The target is a DUF1153 domain-containing protein.

Target sequence: MQTTAQPTVIHRTPEQLRAQRQRLLDAVHMTHDQLRERAETYSLSMEELDVWHTIEGIDYLLEGDC

Starting minibinder sequence: GETYTIEIGNFIEPDGTRRAHMMIYKEGGTGPPGVVPVPEILLKEDGPILNYEITDKYAIKEILKNVKERKKYEKKRLKRLKKLKKKKLNQ

All the structures and binding outcomes described here are computed, and none has been measured.

## Round 1: Tyr52His

The Tyr52His variant of the binder keeps its predicted affinity. Tyr52 sits in a binder loop and rests against Ala5, Gln6 and Pro7 near the target's N-terminus. Histidine still covers Gln6 and Pro7 and hydrogen-bonds to the Ala5 backbone, so either ring seems to serve. The starting design remains the parent, the best design so far, on which the next edit is made.

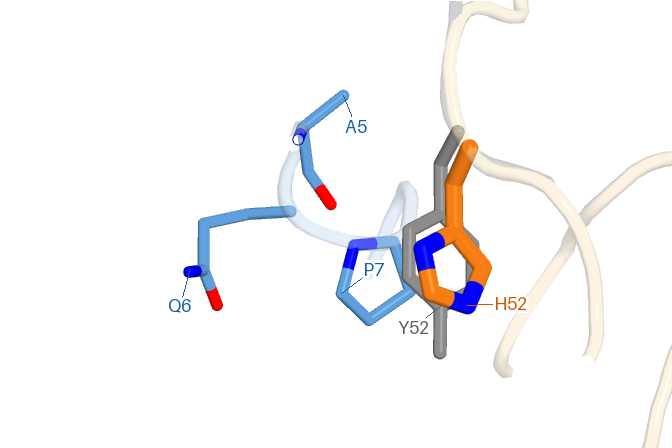
Tyr52His beside target Ala5, Gln6 and Pro7, with the old side chain in gray, the new one in orange and the target's residues in blue. Only one of the repeated predictions is pictured each time, with dashes for its possible hydrogen bonds; the description keeps to bonds found in a majority of the models.

## Round 2: Ile6Val

Against the target, Ile6Val is predicted to make for an essentially unchanged binder. Position 6 lies in the binder's first strand, which pairs with a target strand. Its link to target Ile10 runs from backbone to backbone, and valine, another β-branched residue suited to strands, preserves it. That probably explains why losing a carbon matters so little. The parent keeps Ile6.

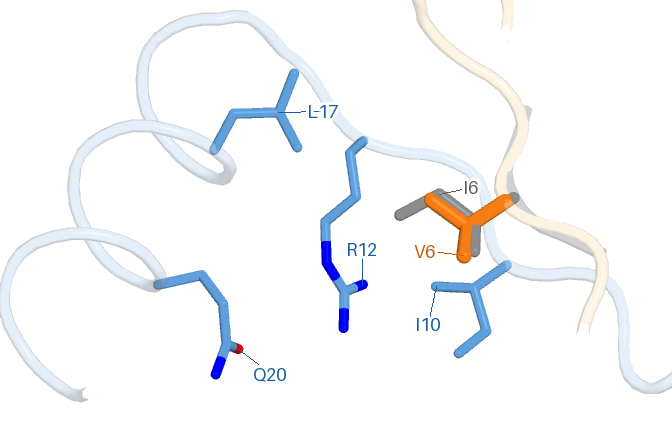
Ile6Val with target Ile10, Arg12, Leu17 and Gln20.

## Round 3: Gly31Lys

For Gly31Lys, the computed binding verdict is favorable. The glycine, in a binder loop, has no lasting contact with the target. Lysine lies against target Tyr60 and hydrogen-bonds to its backbone. A long aliphatic stem with a polar tip suits such a mixed contact, and engaging an idle loop plausibly accounts for the gain, although several contacts shift elsewhere too. This variant becomes the parent.

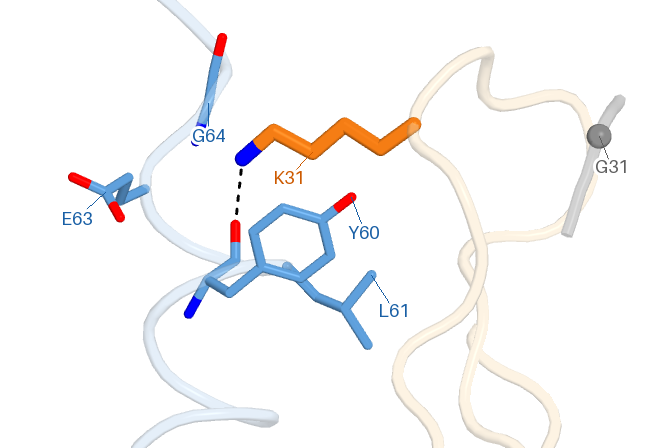
Gly31Lys near target Tyr60, Leu61, Glu63 and Gly64, with the old binder laid onto the new pose.

## Round 4: Val36Ala

Val36Ala yields a binder that is expected to grip the target about as firmly as the parent does. Val36, in the binder's third strand, touches target His53, whereas the shorter alanine finds no steady partner. The valine contact therefore seems to contribute little. The edit is not carried forward.

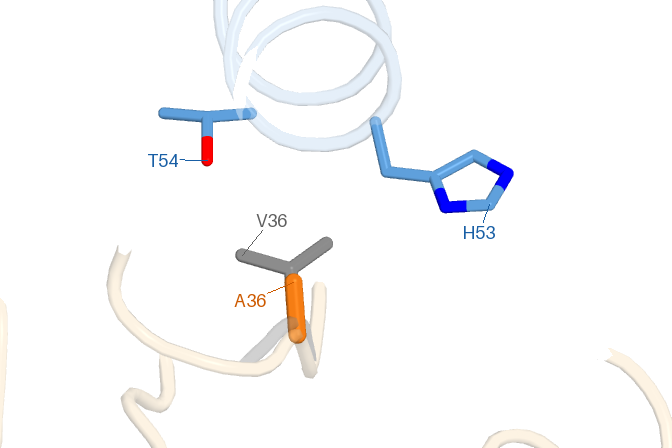
Val36Ala with target His53 and Thr54.

## Round 5: Tyr4Arg

If we introduce Tyr4Arg, we see looser predicted binding. Tyr4, in the binder's first strand, pairs its backbone with target Arg12 while contacting Pro14, Leu17, Leu61 and Leu62. Arginine keeps the pairing, reaches Leu17 and Leu61, and adds a hydrogen bond to the Leu61 backbone, but gives up Pro14 and Leu62. Binder Lys31 also comes away from target Tyr60. A flexible, charged chain probably fills this hydrophobic patch less well than a broad ring. Tyr4 stays.

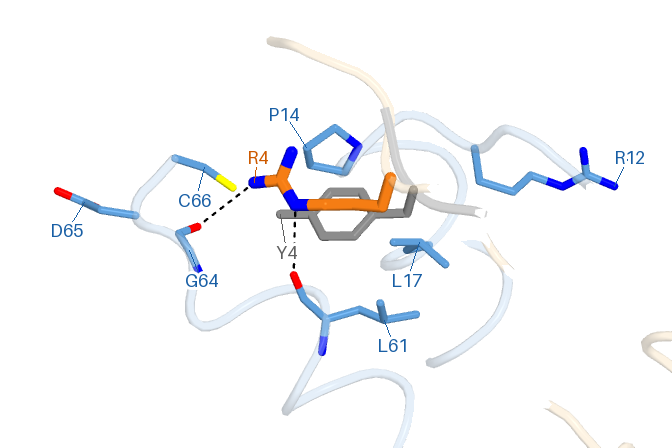
Tyr4Arg among target residues including Arg12, Pro14, Leu17 and Leu61.

## Round 6: Arg77Leu

Bearing Arg77Leu, the binder is modelled to bind the target with much the same strength. Arg77, in the binder's second helix, hydrogen-bonds to the backbone of target Leu44 and leans on Ser45. Leucine loses these contacts but meets target Met46, so a nonpolar contact may be making up for a polar one. The parent retains arginine.

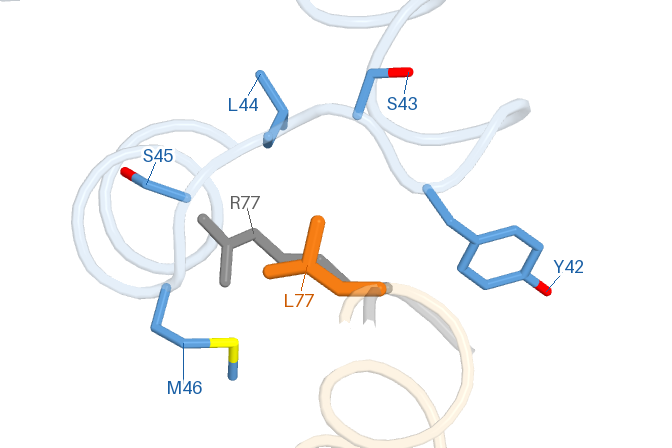
Arg77Leu alongside the target stretch from Tyr42 to Met46.

## Round 7: Arg80Met

The Arg80Met variant holds on to its computed affinity. Further along the same binder helix, Arg80 hydrogen-bonds to target Ser43 and the backbone of Thr41. Methionine cannot donate those bonds and only grazes Thr41 and Tyr42. Hydrogen bonds at the edge of an interface compete with water, which may be why these are dispensable. The parent is unchanged.

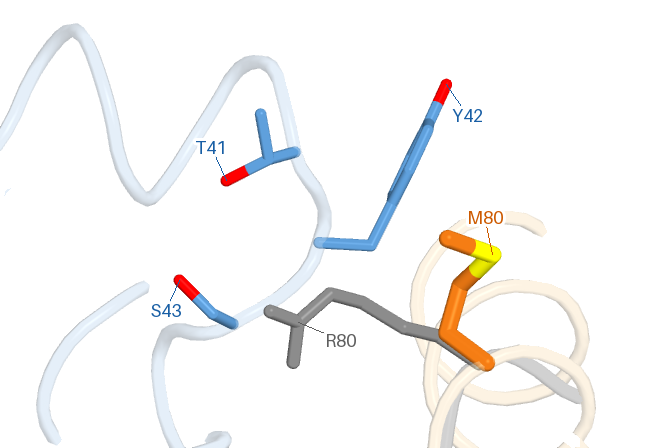
Arg80Met with target Thr41, Tyr42 and Ser43.

## Round 8: Ile8Tyr/Tyr73Ile

Ile8Tyr/Tyr73Ile makes for a worse predicted binder against the target. In the binder's first strand, Tyr8 preserves the backbone pairing with target Thr8 and adds contact with Ile10. In the second helix, Tyr73 normally nestles among target Ala39, Tyr42, Leu44, Met46 and Leu49 and hydrogen-bonds to the Ser43 and Leu44 backbones. Isoleucine reaches only Tyr42 and Leu49. Underfilling that site is the likelier cause, though the edits are not tested separately. Neither is kept.

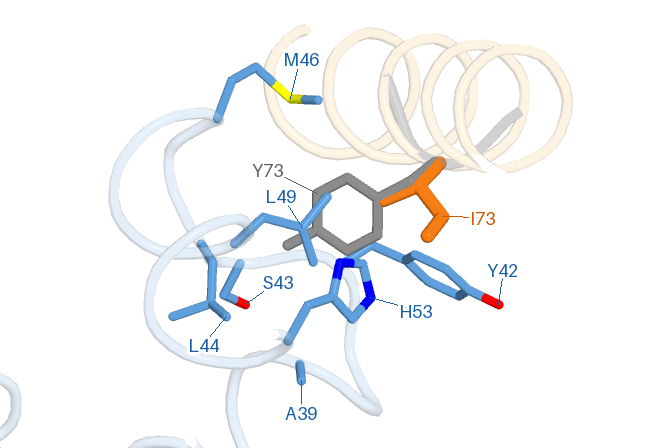
Tyr73Ile among target residues including Ala39, Tyr42, Leu44, Met46 and Leu49.

## Round 9: Glu45Val

Looking at Glu45Val, the predicted verdict on binding is neutral. Glu45, in the binder's first helix, forms a salt bridge with target Arg23 in the starting design, but in this parent it merely brushes Gln20 and Arg23. Valine makes no persistent contact, so there appears to be little lost or gained. Glutamate stays.

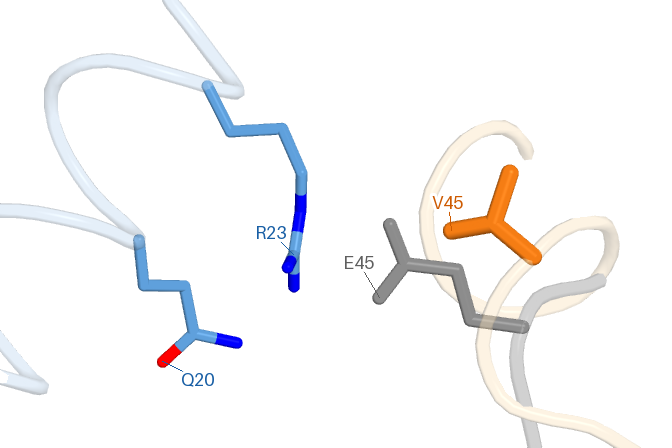
Glu45Val with target Gln20 and Arg23.

## Round 10: Glu2Val/Pro39Tyr

Glu2Val/Pro39Tyr yields a binder predicted to grip the target less firmly than the parent. Both positions lie in binder loops. Val2 removes a negative charge close to target Asp65, but loosens the contact with Pro14. Binder Pro39 fits against target Asp50, Val51 and Thr54, and tyrosine loses Thr54, as does binder Met22. Compact, rigid proline may suit this helix surface better than a bulky ring, but the loss cannot be assigned to either edit alone. Both are dropped.

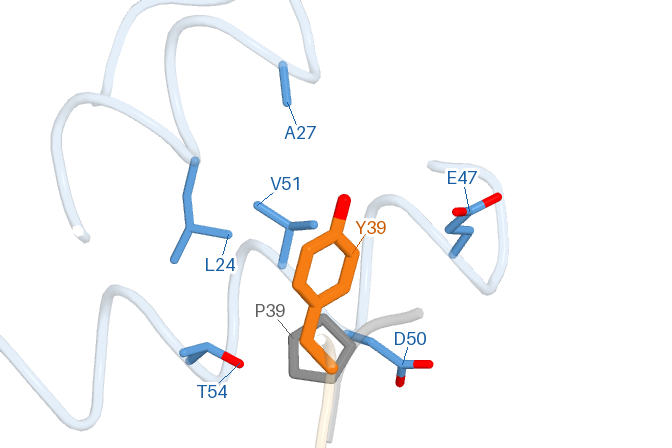
Pro39Tyr with target residues including Asp50, Val51 and Thr54.

## Round 11: Gly34Val

Introducing Gly34Val gives tighter modelled binding. Gly34, in the binder's third strand, only skims target Tyr60. Valine settles against Gly57, Tyr60 and Leu61 on the target helix, and binder Lys31 now reaches Leu61 as well. Having no side chain, target Gly57 leaves room for a small hydrophobic group, and valine also favors strand geometry more than glycine does. Either effect could contribute. Val34 joins Lys31 in the new parent.

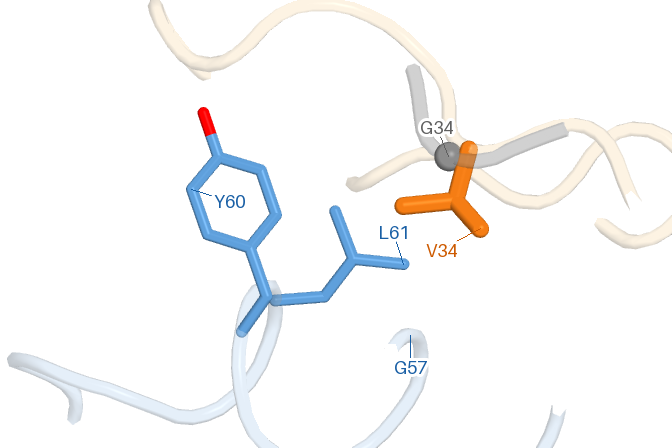
Gly34Val with target Gly57, Tyr60 and Leu61.

## Round 12: Lys31Val/Leu50Pro

With Lys31Val/Leu50Pro, the binder is expected to bind with about the same strength. Val31 gives up lysine's hydrogen bonds to the backbones of target Tyr60 and Glu63, but stays against Tyr60 and Leu61 and adds Gly64. In another binder loop, Pro50 touches target Thr8 as leucine does. Unless the edits offset each other, position 31 seems to depend more on side-chain contact than on charge. Neither edit is adopted.

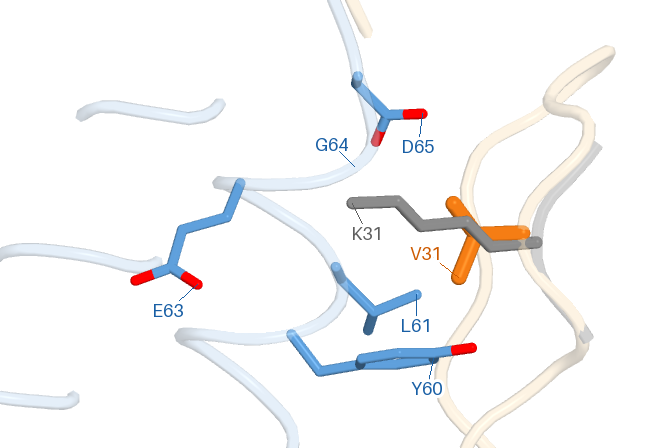
Lys31Val with target Tyr60, Leu61, Glu63, Gly64 and Asp65.

## Round 13: Tyr4Gln

The Tyr4Gln variant loses a great deal of predicted affinity. Like arginine, glutamine maintains the backbone pairing with target Arg12 and touches Leu17 and Leu61, but misses Pro14 and Leu62. The hydrogen bond to the Leu61 backbone goes too, and binder Lys31 again lets go of target Tyr60. Strand pairing survives in both variants, which points to the ring's coverage of the hydrophobic patch as the important feature. The parent keeps Tyr4.

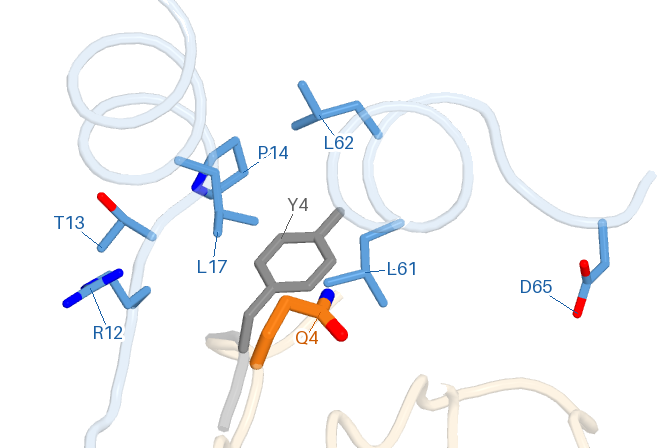
Tyr4Gln among target residues including Arg12, Pro14, Leu17, Leu61 and Leu62.

## Round 14: Tyr73Phe

Against the target, Tyr73Phe makes for a binder with about the same computed affinity. Removing the hydroxyl abolishes the hydrogen bonds to the backbones of target Ser43 and Leu44, while the ring sits among Ala39, Tyr42, Leu44, Met46 and Leu49. The hydroxyl thus looks dispensable. Read alongside round 8, this suggests that aromatic bulk is what counts here, though that round also carries a second edit. Tyr73 is retained.

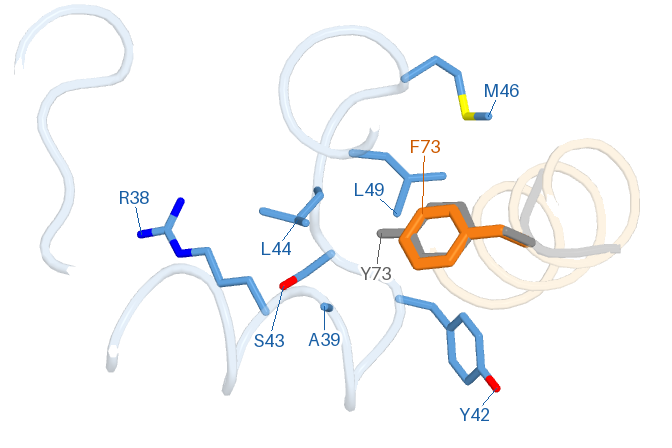
Tyr73Phe among target residues including Ala39, Tyr42, Ser43, Leu44, Met46 and Leu49.

## Round 15: Asp46Phe/Leu50Ser

For Asp46Phe/Leu50Ser, the modelled binding verdict is favorable. Asp46, in the binder's first helix, has no stable partner on the target, whereas phenylalanine reaches target Ile10. In the following loop, Ser50 replaces leucine's packing against target Thr8 with a hydrogen bond from its own backbone, and also bonds to the backbone of Gln6. Nearby, binder Ile49 gains contact with target Thr8, and binder Glu45 hydrogen-bonds to target Gln20.

Both edits act along the target's N-terminal segment, one covering a hydrophobic side chain and the other satisfying polar groups. Either or both may be responsible, and they enter the parent together.

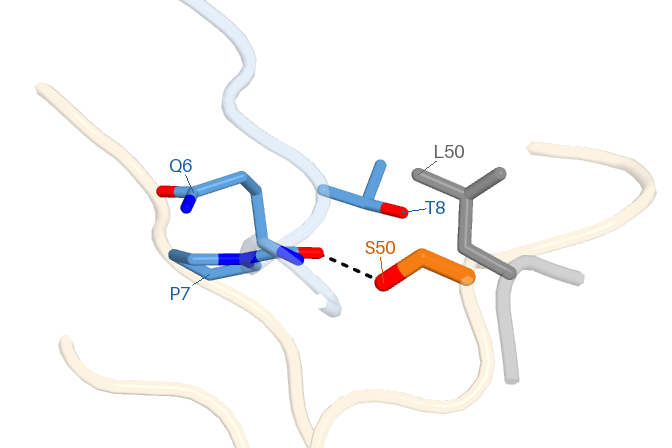
Leu50Ser with target Gln6, Pro7 and Thr8.

## Round 16: Tyr4Lys/Ile24Trp

Tyr4Lys/Ile24Trp yields a binder whose predicted grip is weaker than the parent's. In the binder's second strand, Ile24 touches only target Leu61, and tryptophan extends that contact to Thr54 and Ile58. Lys4, however, loses target Pro14 and Leu62, and the salt bridge between binder Lys26 and target Asp65 disappears. The resemblance to the earlier Tyr4 variants makes lysine the likely cause, while the effect of tryptophan alone remains unknown. Neither edit goes forward.

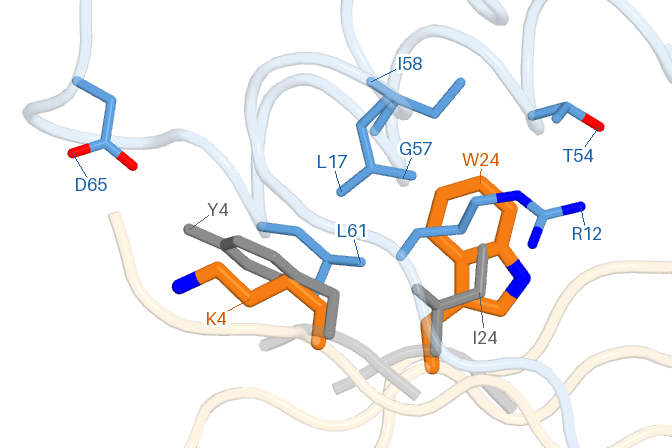
Tyr4Lys/Ile24Trp with target residues including Leu17, Thr54, Ile58, Leu61 and Asp65.

## Round 17: Met22Ser

If we introduce Met22Ser, predicted binding holds steady. Met22 extends from the binder's second strand to target Thr54, and the short, polar serine makes no lasting contact. As with binder Val36, an individual contact on this part of the target helix appears to be expendable. The parent keeps methionine.

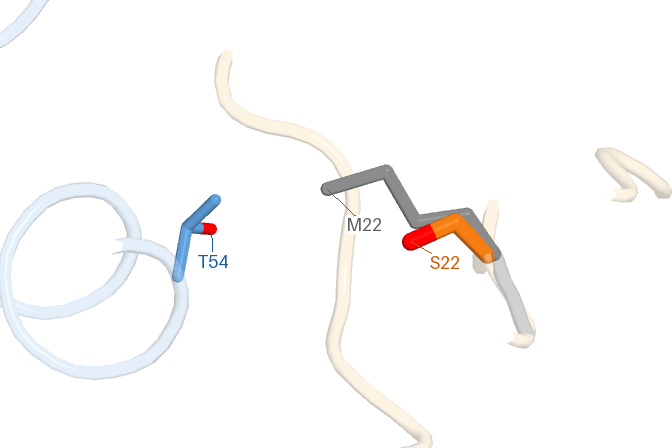
Met22Ser with target Thr54.

## Round 18: Glu7Gln

Bearing Glu7Gln, the binder is computed to bind about as strongly as before. Although position 7 lies in the binder's pairing strand, glutamate and glutamine alike make only glancing contact with target Thr8 and Val9. The charge has no evident partner on the target, which probably explains why removing it changes little. The edit is not kept.

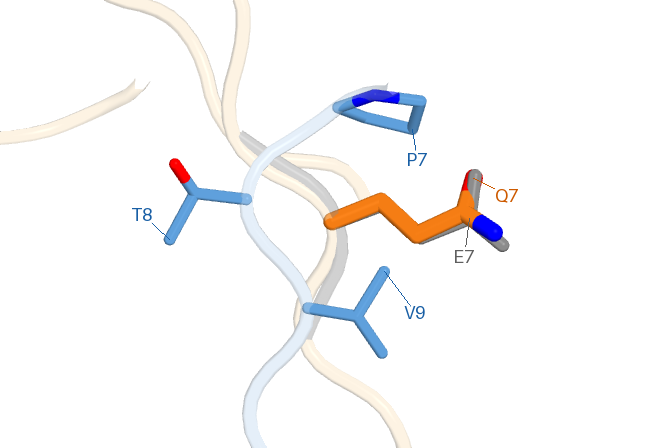
Glu7Gln with target Pro7, Thr8 and Val9.

## The best design

The best design of the series is the round 15 variant, which carries Gly31Lys/Gly34Val/Asp46Phe/Leu50Ser. It is predicted to bind far better than the starting design, and its interface is modelled with confidence.

Final sequence: GETYTIEIGNFIEPDGTRRAHMMIYKEGGTKPPVVVPVPEILLKEFGPISNYEITDKYAIKEILKNVKERKKYEKKRLKRLKKLKKKKLNQ

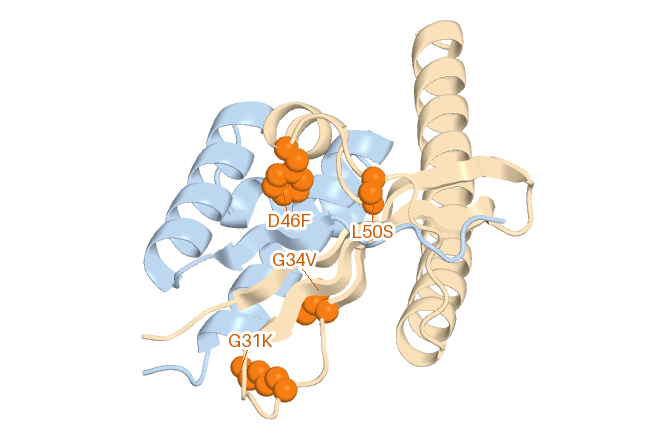
The whole final complex, with the target in pale blue, the binder in pale orange and the side chains that differ from the start as orange spheres.

## What this target wants from a binder

The predictions favor a binder whose first strand pairs, through positions 4, 6 and 8, with the backbones of target Arg12, Ile10 and Thr8. The clearest side-chain preference is for tyrosine at binder position 4, spanning target Pro14, Leu17, Leu61 and Leu62. A second aromatic residue, tyrosine or phenylalanine at binder position 73, appears to anchor the site around target Ala39, Tyr42, Met46 and Leu49.

Around these anchors, predicted binding improves when idle positions make contact. That means valine at binder position 34 over target Gly57, and a side chain at 31, lysine or possibly valine, against target Tyr60. Binder Phe46 and Ser50 are favored as a pair along the target's N-terminal segment.

The predictions argue against flexible polar or charged residues at binder position 4. Less certainly, since the evidence comes from paired edits, they also disfavor a smaller aliphatic residue at 73 and a bulky replacement for Pro39. Binder positions 6, 7, 22, 36, 45, 52, 77 and 80 each tolerate the single substitution tried, with no predicted gain.